Interviewer: The target is a tape measure chaperone, and the binder is a nanobody.

Target sequence: MGSFKKYNTVRDFQDSTHVLKLVYPGVGDTGETLTIRSQYSKEFREAKARATRQISTLTIARKGKDLADDEVKLIEDTQFAALIAGWSFEEECTVENIIEFLDANPQVYDLINTTAAQDTLFLKKPAKK

Starting nanobody: QVQLVESGGGPVEAGGSLRLSCAASGRTALINVMAWFRQAPGKEREFLSVLFWLSGDTSIADSVKGRFTMSRDPAKITVYLQMNGLKPEDTAVYYCAAARFIDGDLEEYLRDKSDWGQGTQVTVSS

Modelled complex:
């Protein structure tokens, strides 16, 4: 019988990022990279919590009216941006710039989602056997 | 940062009307609220109205409800304050504010976290 306290994947997800090379169809290797966090990263977990609070806060400020689609989209895009820890672009890696980039490059959204969900990119492998 | 430019102020007779404008530029992508405040000499800035940018919904302070309305131009980041039935006590500098509202009390957030314009003077003569 072993203790569950010996098993700790959350530290790996918190401490690791993955560098994603951007390769575009027809263009080839752009020479640019994105640094991606795991969907289980502390930063993304905290961003999800902030998004939930923002929805509640904005709903209260709107006197209980349903949020407009664009209000929800901005909150969701802001949450999503937390998956990007950095990039090689010359522009500063801010939420505003991330959203602008993804709006112009919608195919990258799915690539980031897929990358952030691949646990093997973030988990430490056991020592060689 | 967001830059805000108010316009449309000036002298007006009591009972008259004015329409103030505020145009936003700069880093506006995350702005979700815009507001009007005013400040009479020797007083604190008074909240007048807020517009939730992405819905178009507005809220007006009770002191000016029925006389003031807020609106926007959705084609550009510009809000308006329509002021009708103006009184001498409406004499003040009118300020536009813009913020990324994310938490807390809305009016307090606007006071503490907004980008502000330089203001436009409204003077109502009796």

Where do they meet?

Designer: On a mostly helical surface. Numbering each chain sequentially, the target offers basic R50, R53, R62 and K65, acidic E71, E96, E100 and D103, and hydrophobic L58, A61, L74 and I99. All structures and outcomes here are computed, so experiments might disagree. Each round starts from the reference, the best design so far.

Interviewer: Is A29R/I102V in the nanobody harmful or helpful?

Designer: Helpful, the predictions say, and it becomes the reference. In CDR1, A29 only rested against target E96. R29 adds a backbone hydrogen bond there, reaches target I99 and E100, and forms a salt bridge with target D103. A long, positive side chain plausibly suits this acidic patch, though the credit is shared with V102, which keeps CDR3's contact with target Q54.

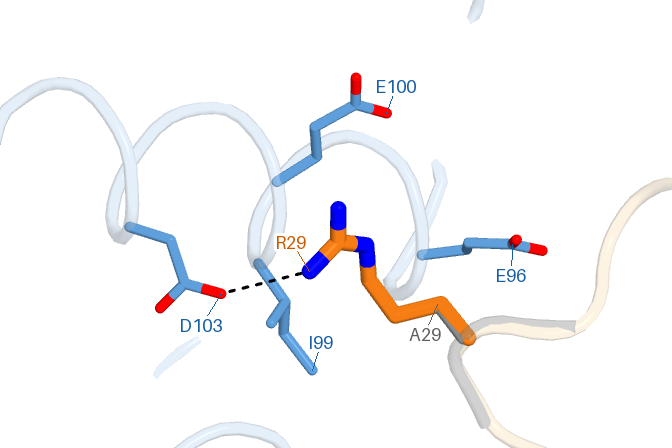
A29R beside target E96, I99, E100 and D103, with the old side chain gray, the new orange and the target blue. Only one of the repeated predictions is pictured each time, with dashes for its possible hydrogen bonds; the text counts only contacts that most of the models share.

Interviewer: What's the likely effect of F52G/L54Y?

Designer: A large predicted loss in binding. In CDR2, F52 lay against target L58, A61 and R62, and L54 against target D70, E71 and L74. The variant cannot be placed reliably. Stripping away the ring at 52 may remove an anchor, but the tyrosine could also contribute.

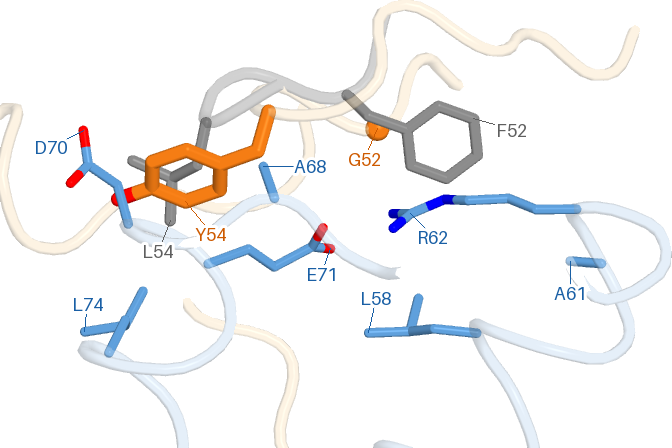
F52G/L54Y with target L58, A61, R62, D70, E71 and L74.

Interviewer: Predict how L54F/S55A affects complex formation.

Designer: It is predicted to be favoured, and both changes carry forward. F54 meets the same target residues as leucine, perhaps covering them more fully. A55 gives up serine's hydrogen bond to target E71 and just grazes target R62 and A68, so that bond seems dispensable.

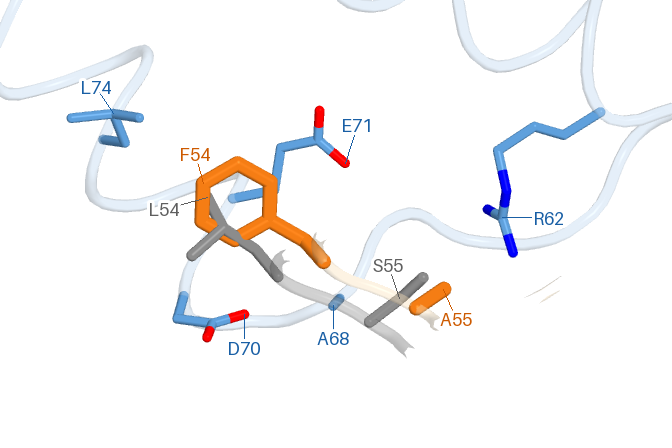
L54F/S55A with target R62, A68, D70, E71 and L74.

Interviewer: Does N32Q/R100L help or harm?

Designer: Neither, as modelled, so the reference stays. Q32 settles against target Q54, which asparagine only brushed, while position 100 swaps a faint contact with target T78 for one with Q54. Gains and losses elsewhere may cancel.

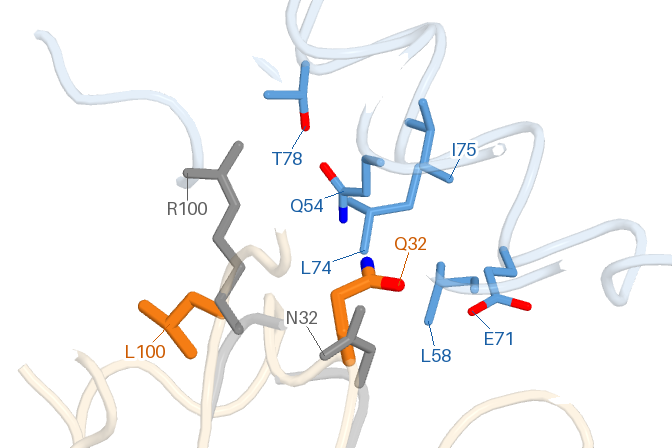
N32Q/R100L with target Q54, L58, E71 and T78.

Interviewer: What would you expect from F52L/G104T?

Designer: Much weaker predicted binding. L52 still meets target A61 and R62, and T104, like glycine, skims target T57. Those contacts don't explain the drop, although binder D57 loses its salt bridge to target K65, and binder F101 its backbone hydrogen bond to target Q54.

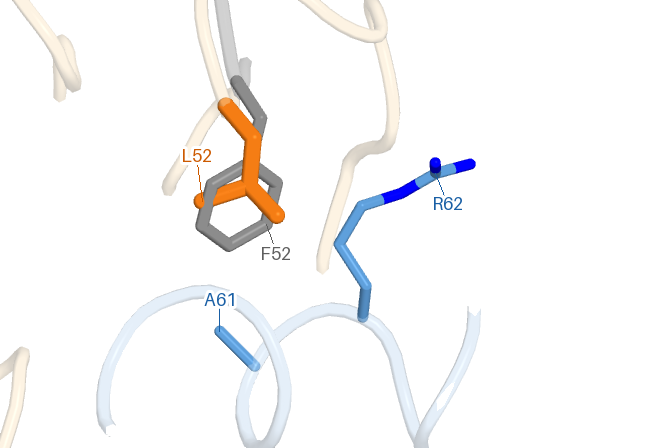
F52L with target A61 and R62.

Interviewer: How does the complex fare with R27E/F54L?

Designer: Its formation is predicted to be disfavoured. R27 paired with target E92, whereas E27 puts a negative charge beside target E96, probably causing repulsion. L54 keeps the ring's partners with a smaller surface.

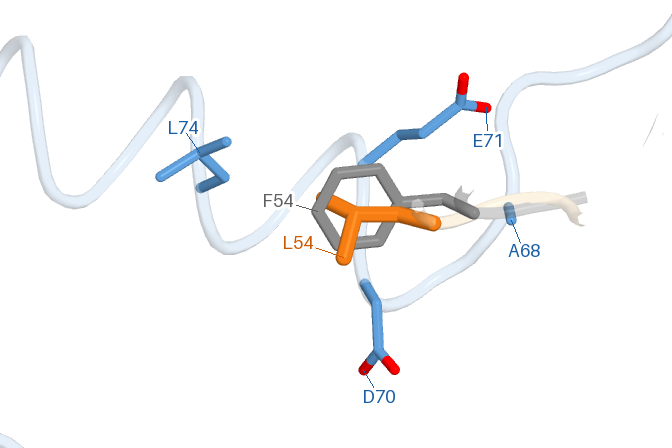
F54L with target A68, D70, E71 and L74.

Interviewer: Is R27Y/D57Q helpful or harmful?

Designer: Very harmful, by prediction, with no dependable placement of the nanobody. Both changes remove charges that made salt bridges, R27 with target E92 and D57 with target R62 and K65. Either loss could matter.

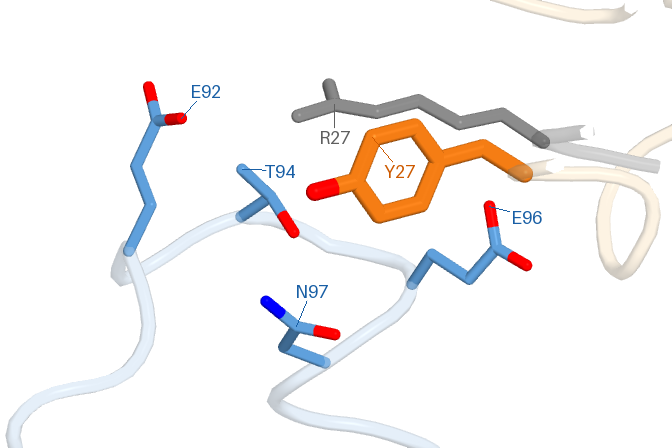
R27Y with target E92, T94, E96 and N97.

Interviewer: What is R29A/A55G likely to do?

Designer: It is expected to weaken binding. Alanine at 29 loses the bridge to target D103 and the packing along target E96, I99 and E100. Position 55 stays marginal near target R62. That fits a useful role for arginine, though glycine may also loosen CDR2.

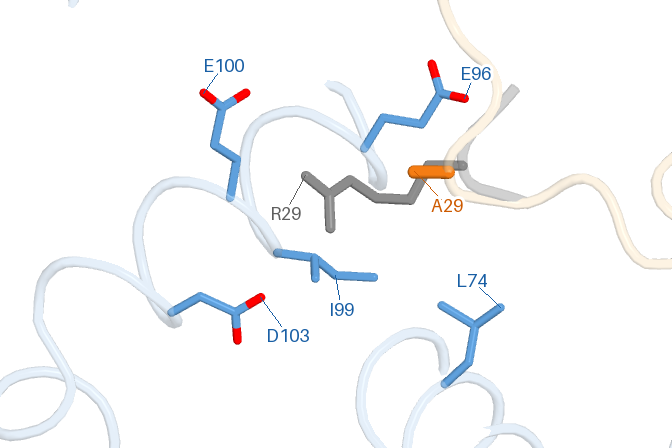
R29A with target E96, I99, E100 and D103.

Interviewer: What's the forecast for L30S/D103N?

Designer: Complex formation is predicted to be strongly disfavoured. L30 nestled against target L74 and E96, while small, polar serine hardly reaches L74. The binder's own D103 had a salt bridge to target R53, which neutral asparagine loses. Both packing and charge pairing probably suffer.

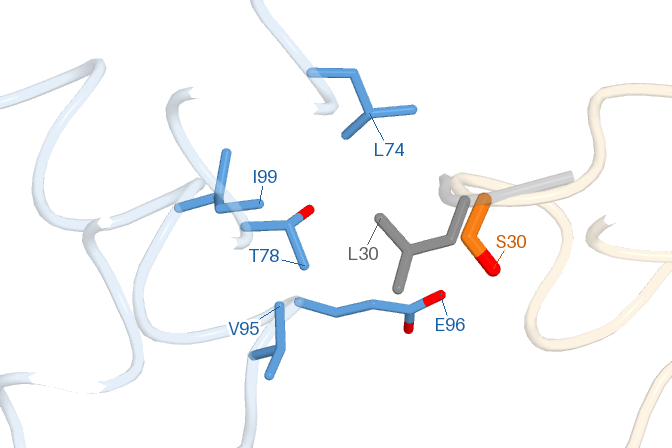
L30S with target L74, V95, E96 and I99.

Interviewer: Does R27Y/A55I hurt or help?

Designer: It hurts predicted binding badly. Y27 lies against target E96 and E100 but forfeits the bridge to E92. I55 presses on target R62 and K65, and binder D57 loses its bridge to R62. The added bulk may disturb that charge pairing.

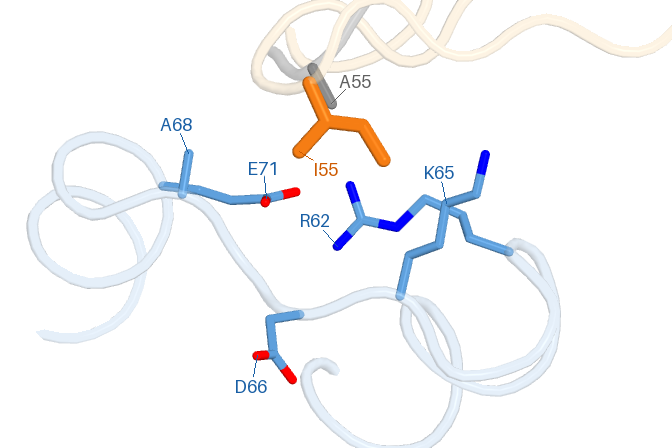
A55I with target R62, K65 and A68.

Interviewer: What's the likely effect of L30F/N32Q?

Designer: A predicted gain in binding, making this the reference. F30 keeps leucine's contacts with target L74 and E96 and extends to I99. Q32 turns glancing contacts into a hydrogen bond with target E71 and packing against L74. Binder R27 also engages target E96, N97 and E100. The larger side chains seem to fill this region better, though N32Q brought no gain alongside R100L.

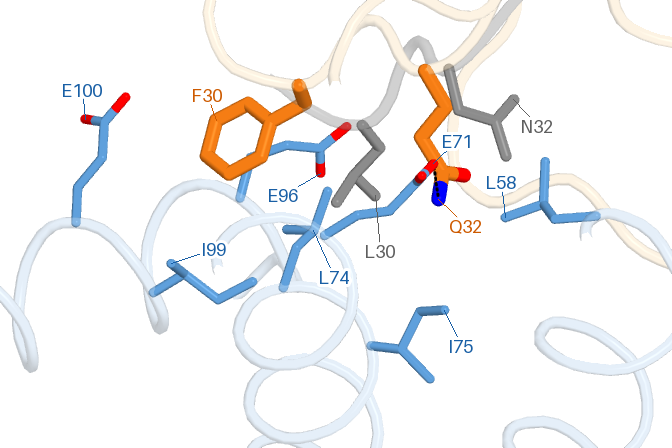
L30F/N32Q with target E71, L74, E96 and I99.

Interviewer: Predict the outcome of F30H/D57I.

Designer: The complex is computed to be far less favoured. H30 has no stable contact in place of phenylalanine's packing. I57 cannot form the salt bridges to target R62 and K65, and instead meets target E71 and I75, with the nanobody sitting differently. Two anchors may have gone together.

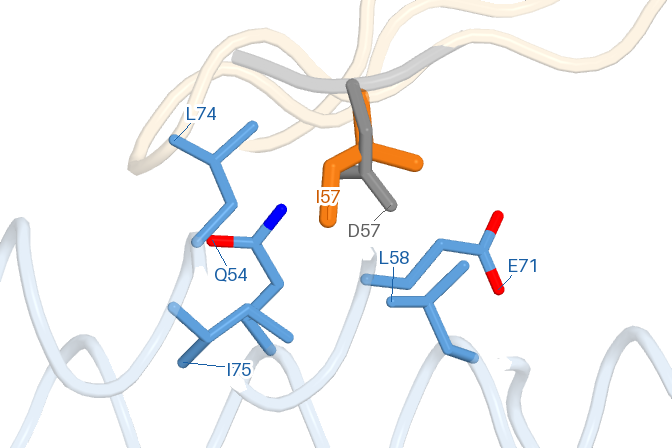
D57I with target E71, L74 and I75, the old binder overlaid on the new pose.

Interviewer: Is F52L/D103G harmful or helpful?

Designer: Harmful, according to the prediction. L52 retains target A61 and R62 but loses L58. Glycine at binder position 103 gives up salt bridges to target R50 and R53, merely brushing Q54. Binder D57 again loses its bridge to target K65, hinting that the ring at 52 helps position CDR2.

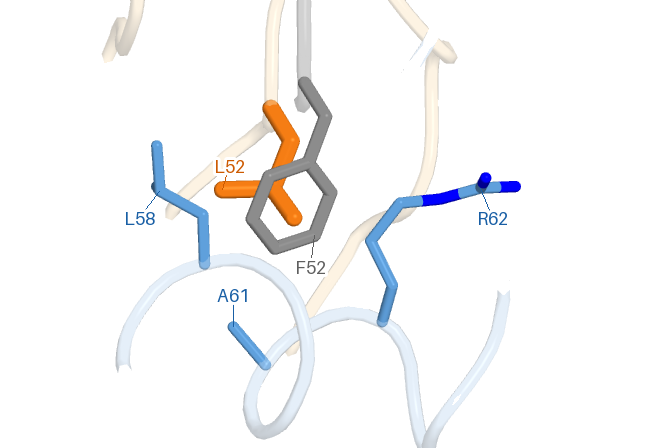
F52L with target L58, A61 and R62.

Interviewer: What should follow from F30Y/F52Y?

Designer: A loss in modelled binding. Y30 no longer reaches target I99, and binder R27 loses its bridge to target E100. Y52 keeps its packing and adds a hydrogen bond to target A61's backbone. One or both hydroxyls may fit poorly in these partly hydrophobic surroundings.

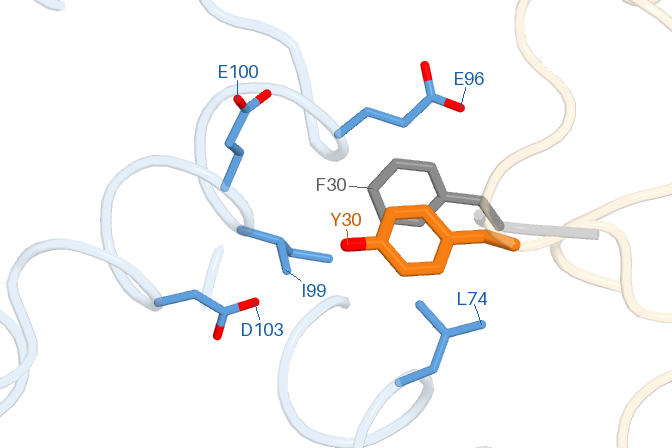
F30Y with target L74, E96, I99 and E100.

Interviewer: How should R27E/F101L affect complex formation?

Designer: It is predicted to be disfavoured. E27 loses arginine's hold on target E96, N97 and E100, consistent with repulsion. F101 touched target T78, V95 and E96 and made backbone hydrogen bonds to target R50 and Q54. The smaller leucine keeps only T78.

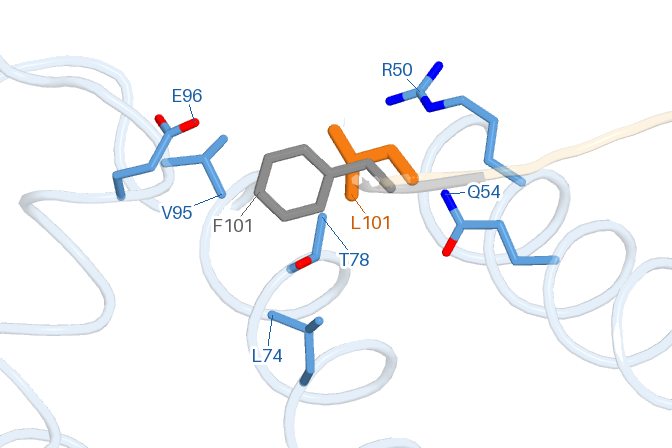
F101L with target R50, Q54, T78, V95 and E96.

Interviewer: Does R29Y/G104L help or harm?

Designer: It greatly harms predicted binding. Y29 trades the salt bridge with target D103 for contact with target L74. L104 keeps glycine's backbone hydrogen bond to target T57, but binder F101 and D103 each lose a contact with target R50. Lost charge, a crowded CDR3 or both could be responsible.

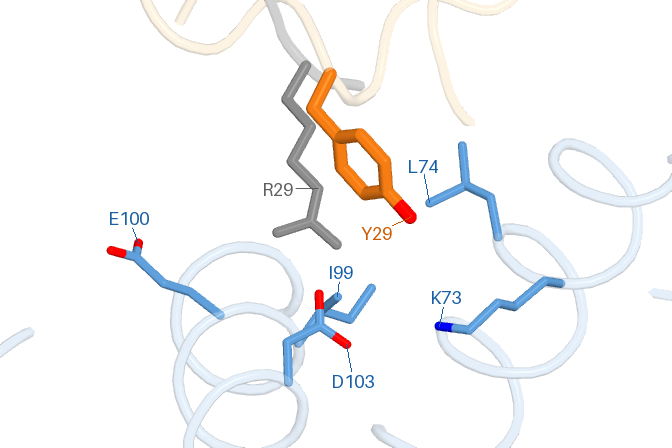
R29Y with target L74, I99, E100 and D103.

Interviewer: Which design comes out best?

Designer: The one carrying A29R/L30F/N32Q/L54F/S55A/I102V. It is predicted to bind far better than the start, with a confidently modelled interface.

Its sequence: QVQLVESGGGPVEAGGSLRLSCAASGRTRFIQVMAWFRQAPGKEREFLSVLFWFAGDTSIADSVKGRFTMSRDPAKITVYLQMNGLKPEDTAVYYCAAARFVDGDLEEYLRDKSDWGQGTQVTVSS

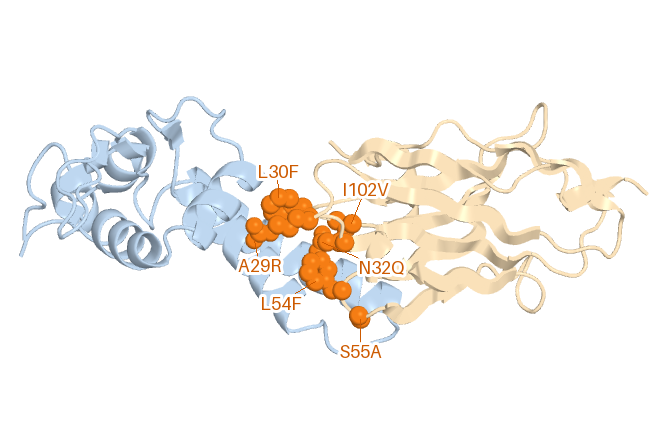
The final complex, with the target pale blue, the binder pale orange and side chains that differ from the start as orange spheres.

Interviewer: What does this target want from a binder?

Designer: The changes came in pairs, so individual roles are inferred, but the predictions favour matched charges around aromatic packing. Binder R27 and R29 face acidic target E100 and D103. Binder D57 pairs with target R62 and K65, and binder D103 with target R50 and R53.

Phenylalanine is favoured at binder positions 30 and 54, around target L74; at 52, against target L58 and A61; and at 101, against target T78 and V95. Alongside F30, binder Q32 supplies a hydrogen bond to target E71. Small residues, alanine at 55 and glycine at 104, seem to suit the binder's loops.

The predictions argue against neutralising or reversing those charges, shrinking the rings or making them polar, and adding bulk at 55 or 104.